# Reading an antibody interface with a TusA family protein

The starting design is an antibody Fv that sits across two helical stretches of its target, a sulfurtransferase TusA family protein from an unclassified Frankia. Every structure and every verdict on binding here is computed, and none is measured.

Target: MTPSDAGTSAADHSGHDDRAAGHTDHTGHGAAWDGSQLTVDARGHRCPLPVIELARRIREVDVNADLQLWADDPAAAYDIPAWCRMRANTLVATRELASGGTAYLVRRCS

Starting design: VH: QVQLQQPGTELVNPGASLKMSCKTSGYSFTDSYLHWVKQTPGQGLEWIGAIAPGKGKTSYSQKFKGKATLTTDTSSSTAYMQLSSLTSEDSAVYYCARWEFFSFGYWGQGTSVTVSS VL: QIVLTQSPSSLAVSVGEKVTLSCKSSQSLYYEELDQNFLAWYQQKSGRSPKLLLHWASNRESGVPDRFTGSGSGTDFTLTISSVKAEDLAVYYCQQSFNGDTTFGGGTKLEIK

Backbone model:
Amino acid sequence: MTPSDAGTSAADHSGHDDRAAGHTDHTGHGAAWDGSQLTVDARGHRCPLPVIELARRIREVDVNADLQLWADDPAAAYDIPAWCRMRANTLVATRELASGGTAYLVRRCS
Amino acid sequence: QVQLQQPGTELVNPGASLKMSCKTSGYSFTDSYLHWVKQTPGQGLEWIGAIAPGKGKTSYSQKFKGKATLTTDTSSSTAYMQLSSLTSEDSAVYYCARWEFFSFGYWGQGTSVTVSS
Amino acid sequence: QIVLTQSPSSLAVSVGEKVTLSCKSSQSLYYEELDQNFLAWYQQKSGRSPKLLLHWASNRESGVPDRFTGSGSGTDFTLTISSVKAEDLAVYYCQQSFNGDTTFGGGTKLEIK
Repeated sequence: MTPSDAGTSAADHSGHDDRAAGHTDHTGHGAAWDGSQLTVDARGHRCPLPVIELARRIREVDVNADLQLWADDPAAAYDIPAWCRMRANTLVATRELASGGTAYLVRRCS
Repeated sequence: QVQLQQPGTELVNPGASLKMSCKTSGYSFTDSYLHWVKQTPGQGLEWIGAIAPGKGKTSYSQKFKGKATLTTDTSSSTAYMQLSSLTSEDSAVYYCARWEFFSFGYWGQGTSVTVSS
Repeated sequence: QIVLTQSPSSLAVSVGEKVTLSCKSSQSLYYEELDQNFLAWYQQKSGRSPKLLLHWASNRESGVPDRFTGSGSGTDFTLTISSVKAEDLAVYYCQQSFNGDTTFGGGTKLEIK
């Protein structure tokens, strides 16, 4: 059961990648990775909600597959890596999104 | 070792503004949020707000919006809080604290502020 | 805003006694997704800044003696000191980090007879 705290989320910002063709550049400044099994847009949510969404949705991803989480609460930059360490999941990479916020690529390890 | 250094006391007049410092050392300044907490005998510990050093994003408790302003100077690894329009109700001890995984693992020694006329 | 209510407001005990301090939250601090309660405990000695004792209700910080234990879930939490020592004279605070606006309990003053 997720918390019922309805964020003032701008969750409708999903799809802010700059993909105009089939070969999107996934640098840290404008593009999401297109190889993840799941993308979760948690921008607009305040701490701790981005890490809660990560914990909930990682269960939907196969072991050894990746989840991509998008977040713009400043606390997420510190809380998401810490959660990955405590749960023994791998934070594979981070990238800044051109539309604002940061993408976190997380590998489910168990 | 992580240290957060604050001035010990400040005496100020009502109506004035006060900018207090929190100088950090022992870790990379941009790696952690800095939070500010007010302590009074009658109200205990109250969270004021937080700032992400480097990026500069802030979050404030509703009670302290318009009262407190948080800034940083990354070149000196120092966070600042400015309190405006001081009254006797602002007399308190003010702490800076480092956010560490949903809690405050390191605290400054506190600045005791007395507002009197 | 989540309200934390600590009880008792103060108590006095002898060295060696077991002490139980209560923190009750106006709403659940439990996230099923992490199987964790977002509650911390602090010790504050007179003239000093608070010191973090426990995070996630029961996880002791490095260097905190094992006589300090935390328990509880949801809305009801307990800090237990199994055999009080003279240096445990302090005020103890709980803190929630369940949502964006963290809050503290009113504190429990522990005195040594």

Numbering runs sequentially along each chain. Binder residues are marked VH or VL, and unmarked residues belong to the target.

The VL loops cover the helix bearing P48 and I52, and reach the neighbouring loop, where VL D101 forms a salt bridge with R46. VH Y33, VH W99 and VH F101 line the stretch from P74 to M86, and VH F102 spans the two helices. Each variant is compared with the working design, the best so far, which changes only when a variant beats it.

## 1. VL Y31->F and VL F98->W

Q: Are VL Y31->F and VL F98->W together predicted to help binding, hinder it, or neither?

A: They are a predicted hindrance. VL Y31 in CDR-L1 rests against P48 and I52, while VL F98 in CDR-L3 only grazes P48. The pair removes a hydroxyl and enlarges a ring, and the variant cannot be placed reliably on the target. This comparison cannot divide the blame between them.

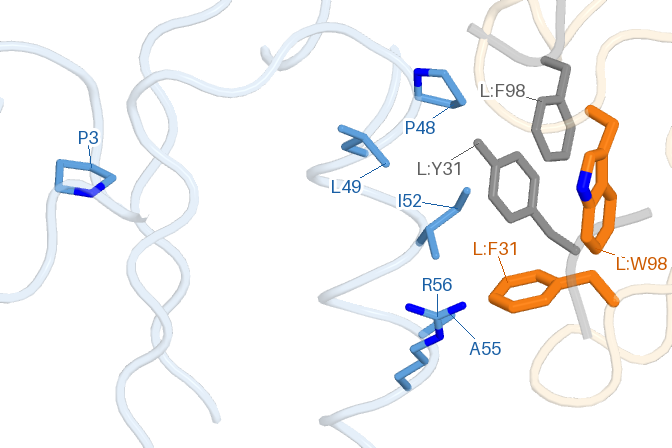
VL Y31->F and VL F98->W, with old side chains in gray, new ones in orange and target residues, including P48, L49 and I52, in blue. The close-ups each come from a single predicted structure, whose polar contacts are dashed; the text follows the consensus of the predictions, so the two can differ.

## 2. VL L34->D

Q: Can the VL L34->D variant out-bind the working design in the prediction?

A: No, it falls far short. This CDR-L1 leucine lies against I52 and W83, one from each helix. With aspartate, no dependable binding mode emerges. A short, charged side chain probably pays heavily for leaving water to sit among these nonpolar groups.

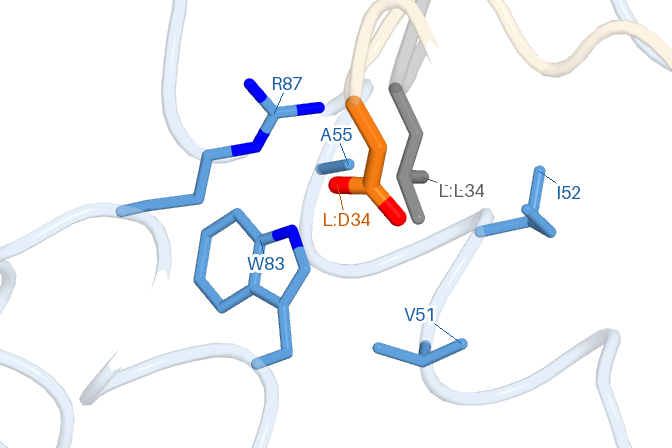
VL L34->D laid onto the earlier design's pose, with V51, I52, W83 and R87.

## 3. VL E33->A

Q: Does predicted binding rise after VL E33->A?

A: No, it falls steeply. The CDR-L1 glutamate lies along I52 and R56 and has a backbone hydrogen bond to R59. The alanine variant's placement is uncertain. Alanine gives up both length and a negative charge near two arginines, and either could matter.

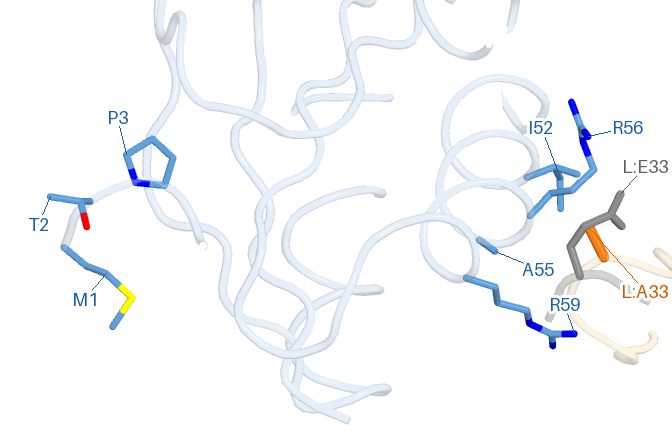
VL E33->A, with target residues including I52, R56 and R59.

## 4. VL E32->D

Q: What is the predicted verdict on VL E32->D: a help, a hindrance, or neither?

A: Neither, really. This CDR-L1 glutamate only brushes R59, and the shorter aspartate holds no lasting contact. The binder settles a little differently, and VH W99 loses its hydrogen bond to D79. The tie suggests that neither contact is decisive here, and the working design keeps glutamate.

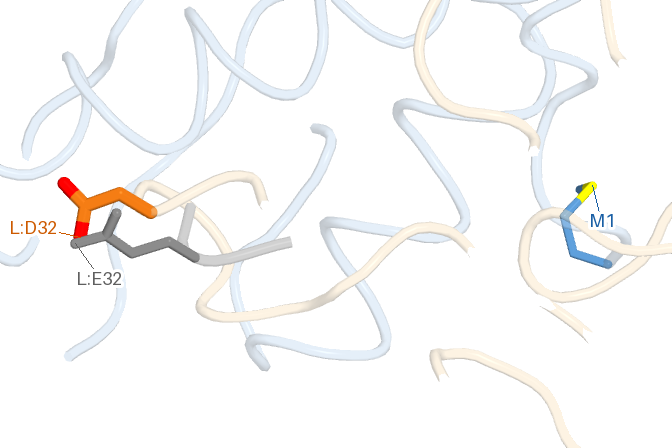
VL E32->D, with the target's M1.

## 5. VL S97->P

Q: Is the VL S97->P variant expected to out-bind the working design?

A: No, it falls short. The serine in CDR-L3 makes only glancing contact with P48, yet the proline variant has no trustworthy placement. Proline restricts the backbone and removes its amide hydrogen, so it may disturb a loop that reaches R46 and C47.

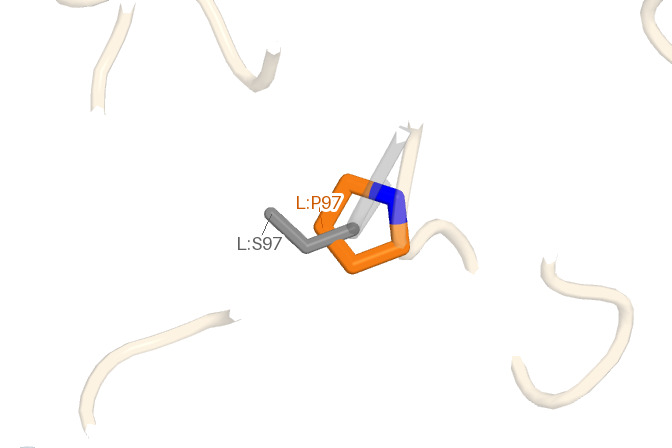
VL S97->P, with no target residue close enough to be drawn.

## 6. VL L34->Q

Q: Does computed binding rise after VL L34->Q?

A: No, it drops sharply. Glutamine replaces the leucine touching I52 and W83, and the complex is no longer modelled with confidence. Since a neutral amide fares as badly as aspartate, the likely problem is polarity in general, beyond charge alone.

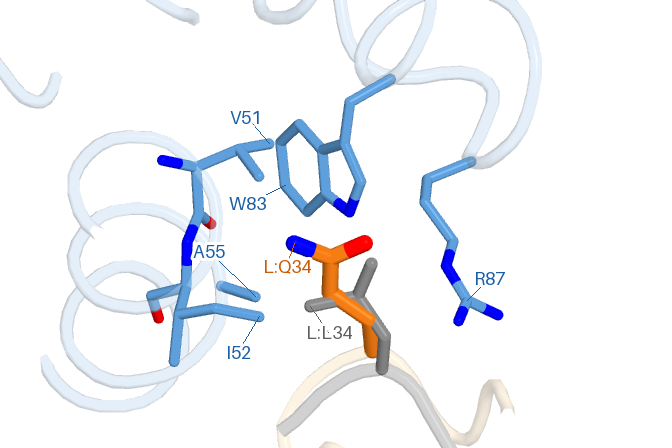
VL L34->Q laid onto the earlier design's pose, with V51, I52, W83 and R87.

## 7. VL L34->M

Q: Is VL L34->M a help, a hindrance, or neither for predicted binding?

A: It is a help. Methionine keeps leucine's contacts with I52 and W83 and adds a backbone hydrogen bond to R87. It is still nonpolar but longer and more flexible, which may let the loop settle better between the helices. The working design now carries VL M34.

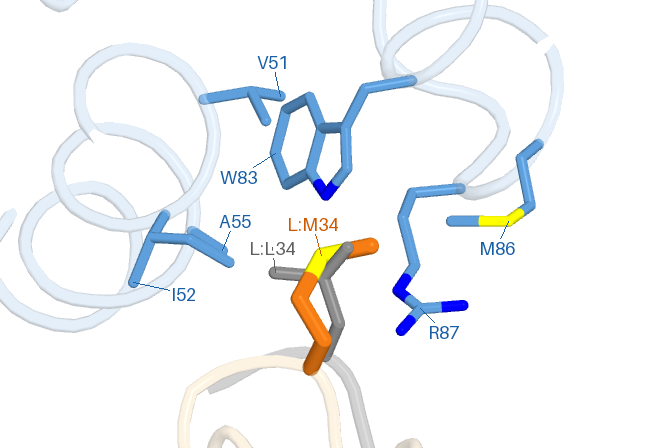
VL L34->M, with target residues including I52, W83, M86 and R87.

## 8. VL Y31->F

Q: Can VL Y31->F, on its own, out-bind the working design in the prediction?

A: No, it falls well short. In the working design, this tyrosine covers P48, L49 and I52. Phenylalanine keeps the ring, yet the variant finds no reliable position. The hydroxyl seems to matter, although the contacts show no hydrogen bond to the target that would explain why.

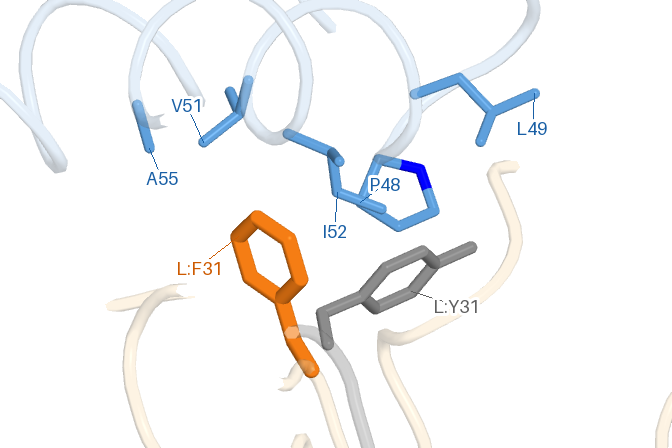
VL Y31->F, with target residues including P48, L49 and I52.

## 9. VL Y31->L

Q: Does expected binding rise after VL Y31->L?

A: No, it falls a long way. Leucine might seem a natural partner for P48, L49 and I52, but the variant's placement is again doubtful. Taken with phenylalanine, this suggests that a nonpolar side chain is not enough, and that tyrosine's full shape or polar tip is needed.

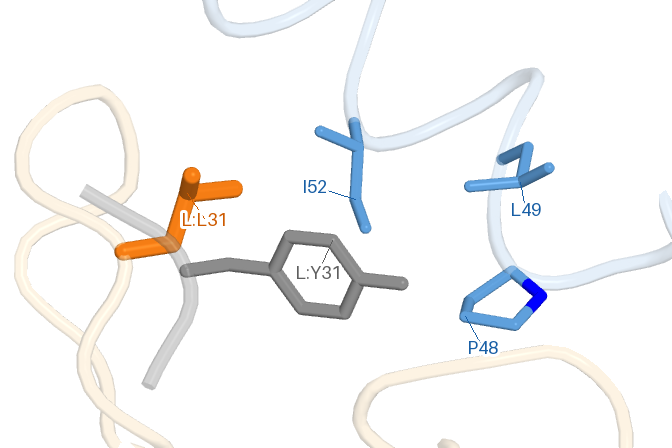
VL Y31->L, with P48, L49 and I52.

## 10. VL E33->D

Q: Is VL E33->D predicted to help, hinder, or do neither?

A: It is a large predicted hindrance. The glutamate still runs along I52 and R56, whereas aspartate yields no convincing complex. The charge is kept and only one methylene is lost. Since alanine is also shorter, reach is the simplest inference from both results.

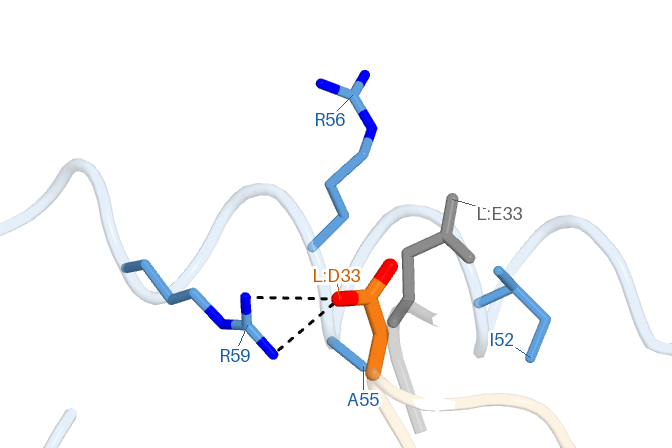
VL E33->D, with I52, A55, R56 and R59.

## 11. VL S97->D

Q: Is the VL S97->D variant computed to out-bind the working design?

A: No, it falls short. Aspartate replaces the serine that skims P48, and how the variant sits becomes unclear. A charge may be unwelcome near that nonpolar ring, or, as with proline, CDR-L3 may simply accommodate serine better.

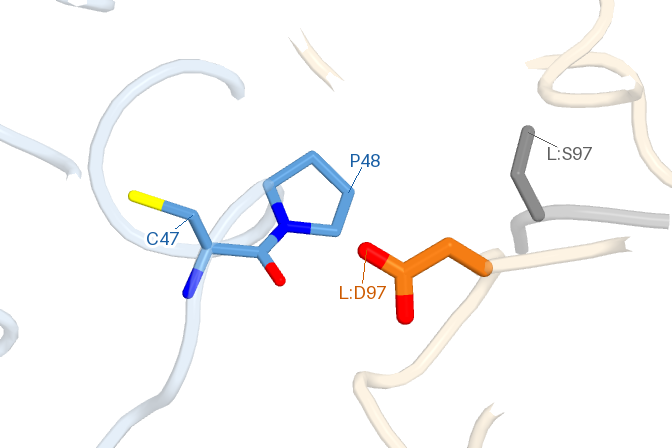
VL S97->D, with C47 and P48.

## 12. VL S97->L

Q: Does predicted binding rise after VL S97->L?

A: No, it falls. Leucine, like serine, only grazes P48. VL M34 gains contact with V51, but VH Y33 loses A75 and Y78, and the salt bridge from VH K55 to E96 disappears. With proline, aspartate and leucine all worse, the small serine probably helps set the fit of the wider interface.

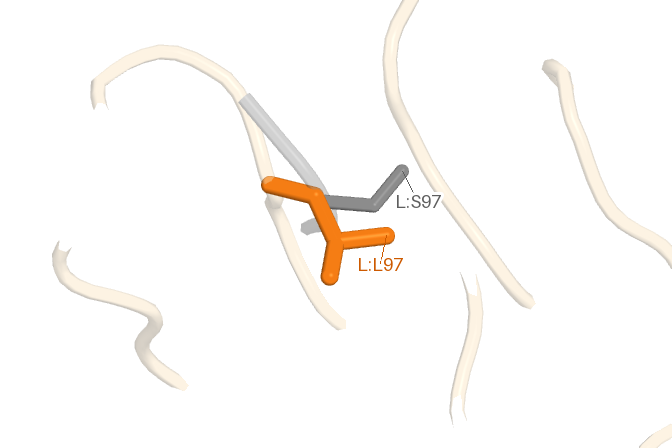
VL S97->L, with no target residue near enough to appear.

## 13. VH F102->N and VL N99->F

Q: What is the predicted verdict on VH F102->N with VL N99->F: a help, a hindrance, or neither?

A: They are a major hindrance. VH F102 in CDR-H3 contacts C47, P48, V51 and D79, while VL N99 in CDR-L3 just brushes C47 and P48. Exchanging their side chains leaves no dependable placement. Losing the central ring is a plausible cause, but neither mutation is tested alone.

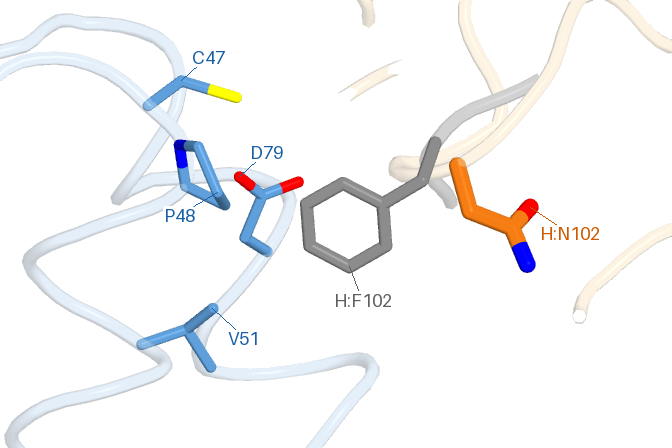
VH F102->N, from the variant laid onto the earlier design's pose, with C47, P48, V51 and D79.

## 14. VH W99->M

Q: Can the VH W99->M variant out-bind the working design in the prediction?

A: No, it roughly ties. At this stage the CDR-H3 tryptophan makes only slight contact with C47 and D79. Methionine has no persistent contact, and VH K57 loses touch with P74. The large ring appears to contribute little here, but with nothing gained it stays.

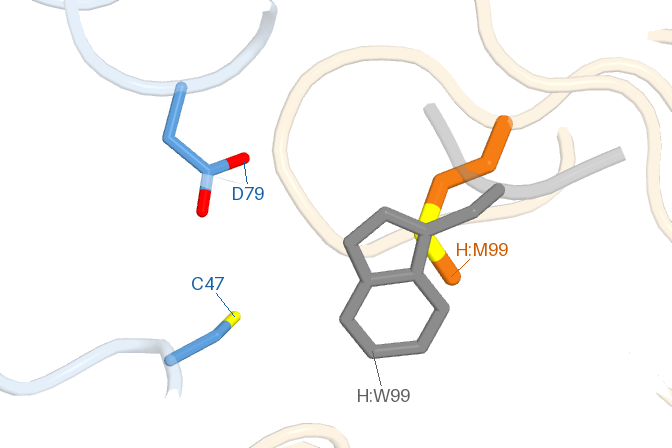
VH W99->M, with C47 and D79.

## 15. VH Y33->L

Q: Does computed binding rise after VH Y33->L?

A: Yes, it rises greatly. In CDR-H1, leucine meets the same P74, A75 and Y78 as tyrosine. Elsewhere, VH F101 gains contact with D79 and VL G100 gains a backbone hydrogen bond to R46, while VH F102 loses V51 and VL W56 loses M86.

A smaller nonpolar side chain may let the Fv seat better, though these exchanges alone do not explain so large a gain. VH L33 joins VL M34 in the working design.

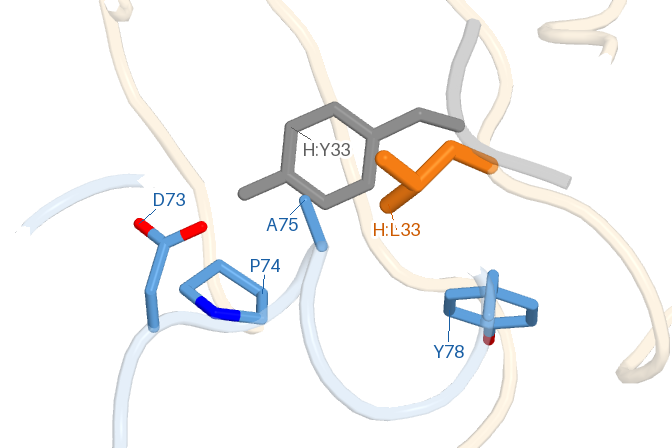
VH Y33->L, with D73, P74, A75 and Y78.

## 16. VH L33->E and VL D101->E

Q: Are VH L33->E and VL D101->E together a help, a hindrance, or neither for predicted binding?

A: They are a severe hindrance. Of leucine's three partners, VH E33 keeps only Y78. In CDR-L3, VL E101 fails to hold aspartate's salt bridge with R46. VL G100 also loses its hydrogen bond to R46, although VH F102 regains V51. Charge on a nonpolar patch and an overlong acid are both plausible causes, and they cannot be separated here.

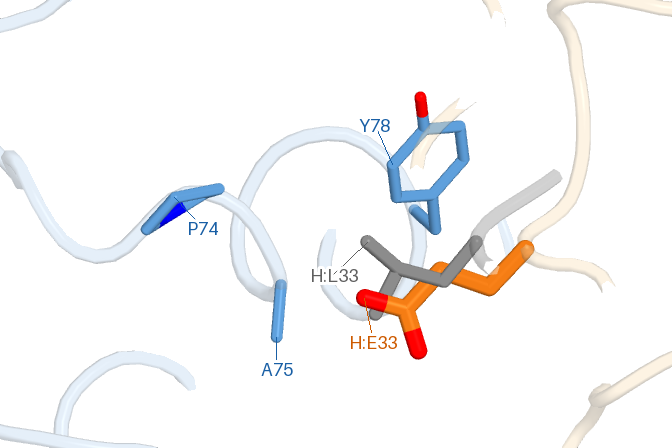
VH L33->E, with P74, A75 and Y78.

## 17. VH S32->K and VL E61->A

Q: Is the variant with VH S32->K and VL E61->A expected to out-bind the working design?

A: Yes, it is. In CDR-H1, lysine grazes Y78 just as serine does, and in CDR-L2 neither glutamate nor alanine keeps a target contact. VL W56 recovers its contact with M86. The pair makes the binder more positive, but the contacts offer little explanation, and neither mutation can claim the credit. Both enter the working design.

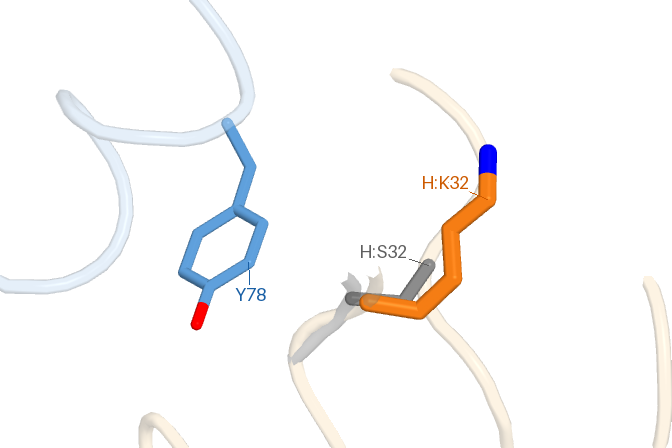
VH S32->K, with Y78.

## 18. VH L33->Y

Q: Does predicted binding rise after VH L33->Y?

A: No, it falls. Leucine now touches A75 and Y78. Restoring tyrosine adds P74 and returns VH F102 to V51, yet the variant is worse. Leucine thus wins in two backgrounds, suggesting that fit matters more here than the extent of contact.

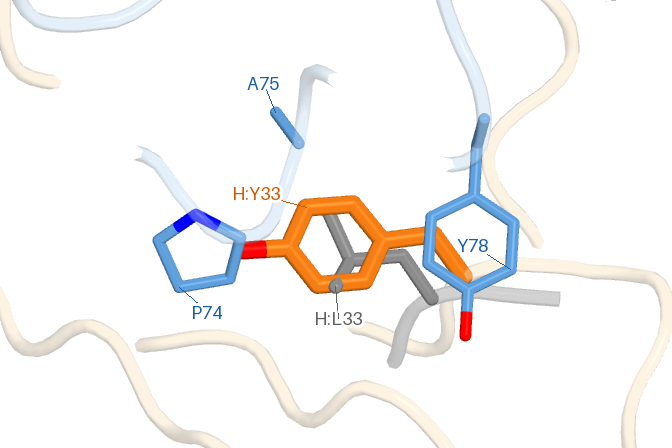
VH L33->Y, with P74, A75 and Y78.

## The best design

The best design is variant 17, which carries VH S32->K, VH Y33->L, VL L34->M and VL E61->A. It is predicted to bind far better than the start, and its interface is modelled with confidence.

Final design: VH: QVQLQQPGTELVNPGASLKMSCKTSGYSFTDKLLHWVKQTPGQGLEWIGAIAPGKGKTSYSQKFKGKATLTTDTSSSTAYMQLSSLTSEDSAVYYCARWEFFSFGYWGQGTSVTVSS VL: QIVLTQSPSSLAVSVGEKVTLSCKSSQSLYYEEMDQNFLAWYQQKSGRSPKLLLHWASNRASGVPDRFTGSGSGTDFTLTISSVKAEDLAVYYCQQSFNGDTTFGGGTKLEIK

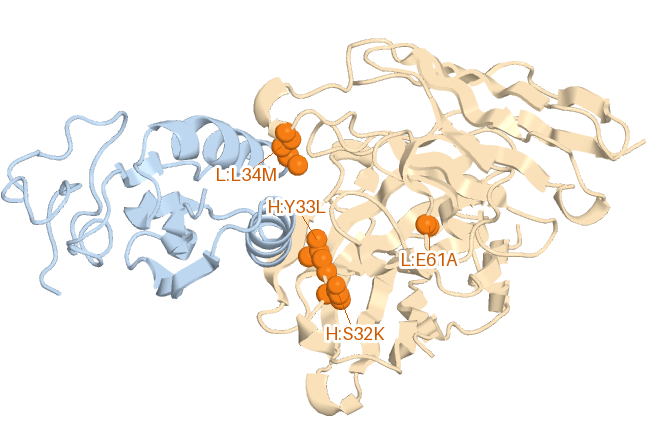
The whole final complex, with the target in pale blue, the binder in pale orange and the side chains that differ from the start as orange spheres.

## What this target wants from a binder

The predictions favor a largely nonpolar centre across the two helices. At VL 34 they prefer flexible methionine, which reaches I52, W83 and M86. At VH 33 they prefer compact leucine against A75 and Y78. The rings of VH F101 and VH F102 cover the surface from C47 and P48 to W83 and M86, though neither is tested alone.

Along the P48 helix, they favor tyrosine at VL 31, full-length glutamate at VL 33 and small serine at VL 97. At the edges of the final model, VL D101 pairs with R46 and VL E32 with R59. R46 also makes hydrogen bonds with VH S59, VH Y60 and VL G100. VL 32 and VH 99 each tolerate the one substitution tried, in earlier backgrounds.

The predictions argue against polar side chains at VL 34, shorter ones at VL 33, phenylalanine or leucine at VL 31, and proline, aspartate or leucine at VL 97. They also disfavor tyrosine at VH 33 and, less certainly because the evidence comes from paired mutations, a charge at VH 33, a longer acid at VL 101 or loss of the ring at VH 102.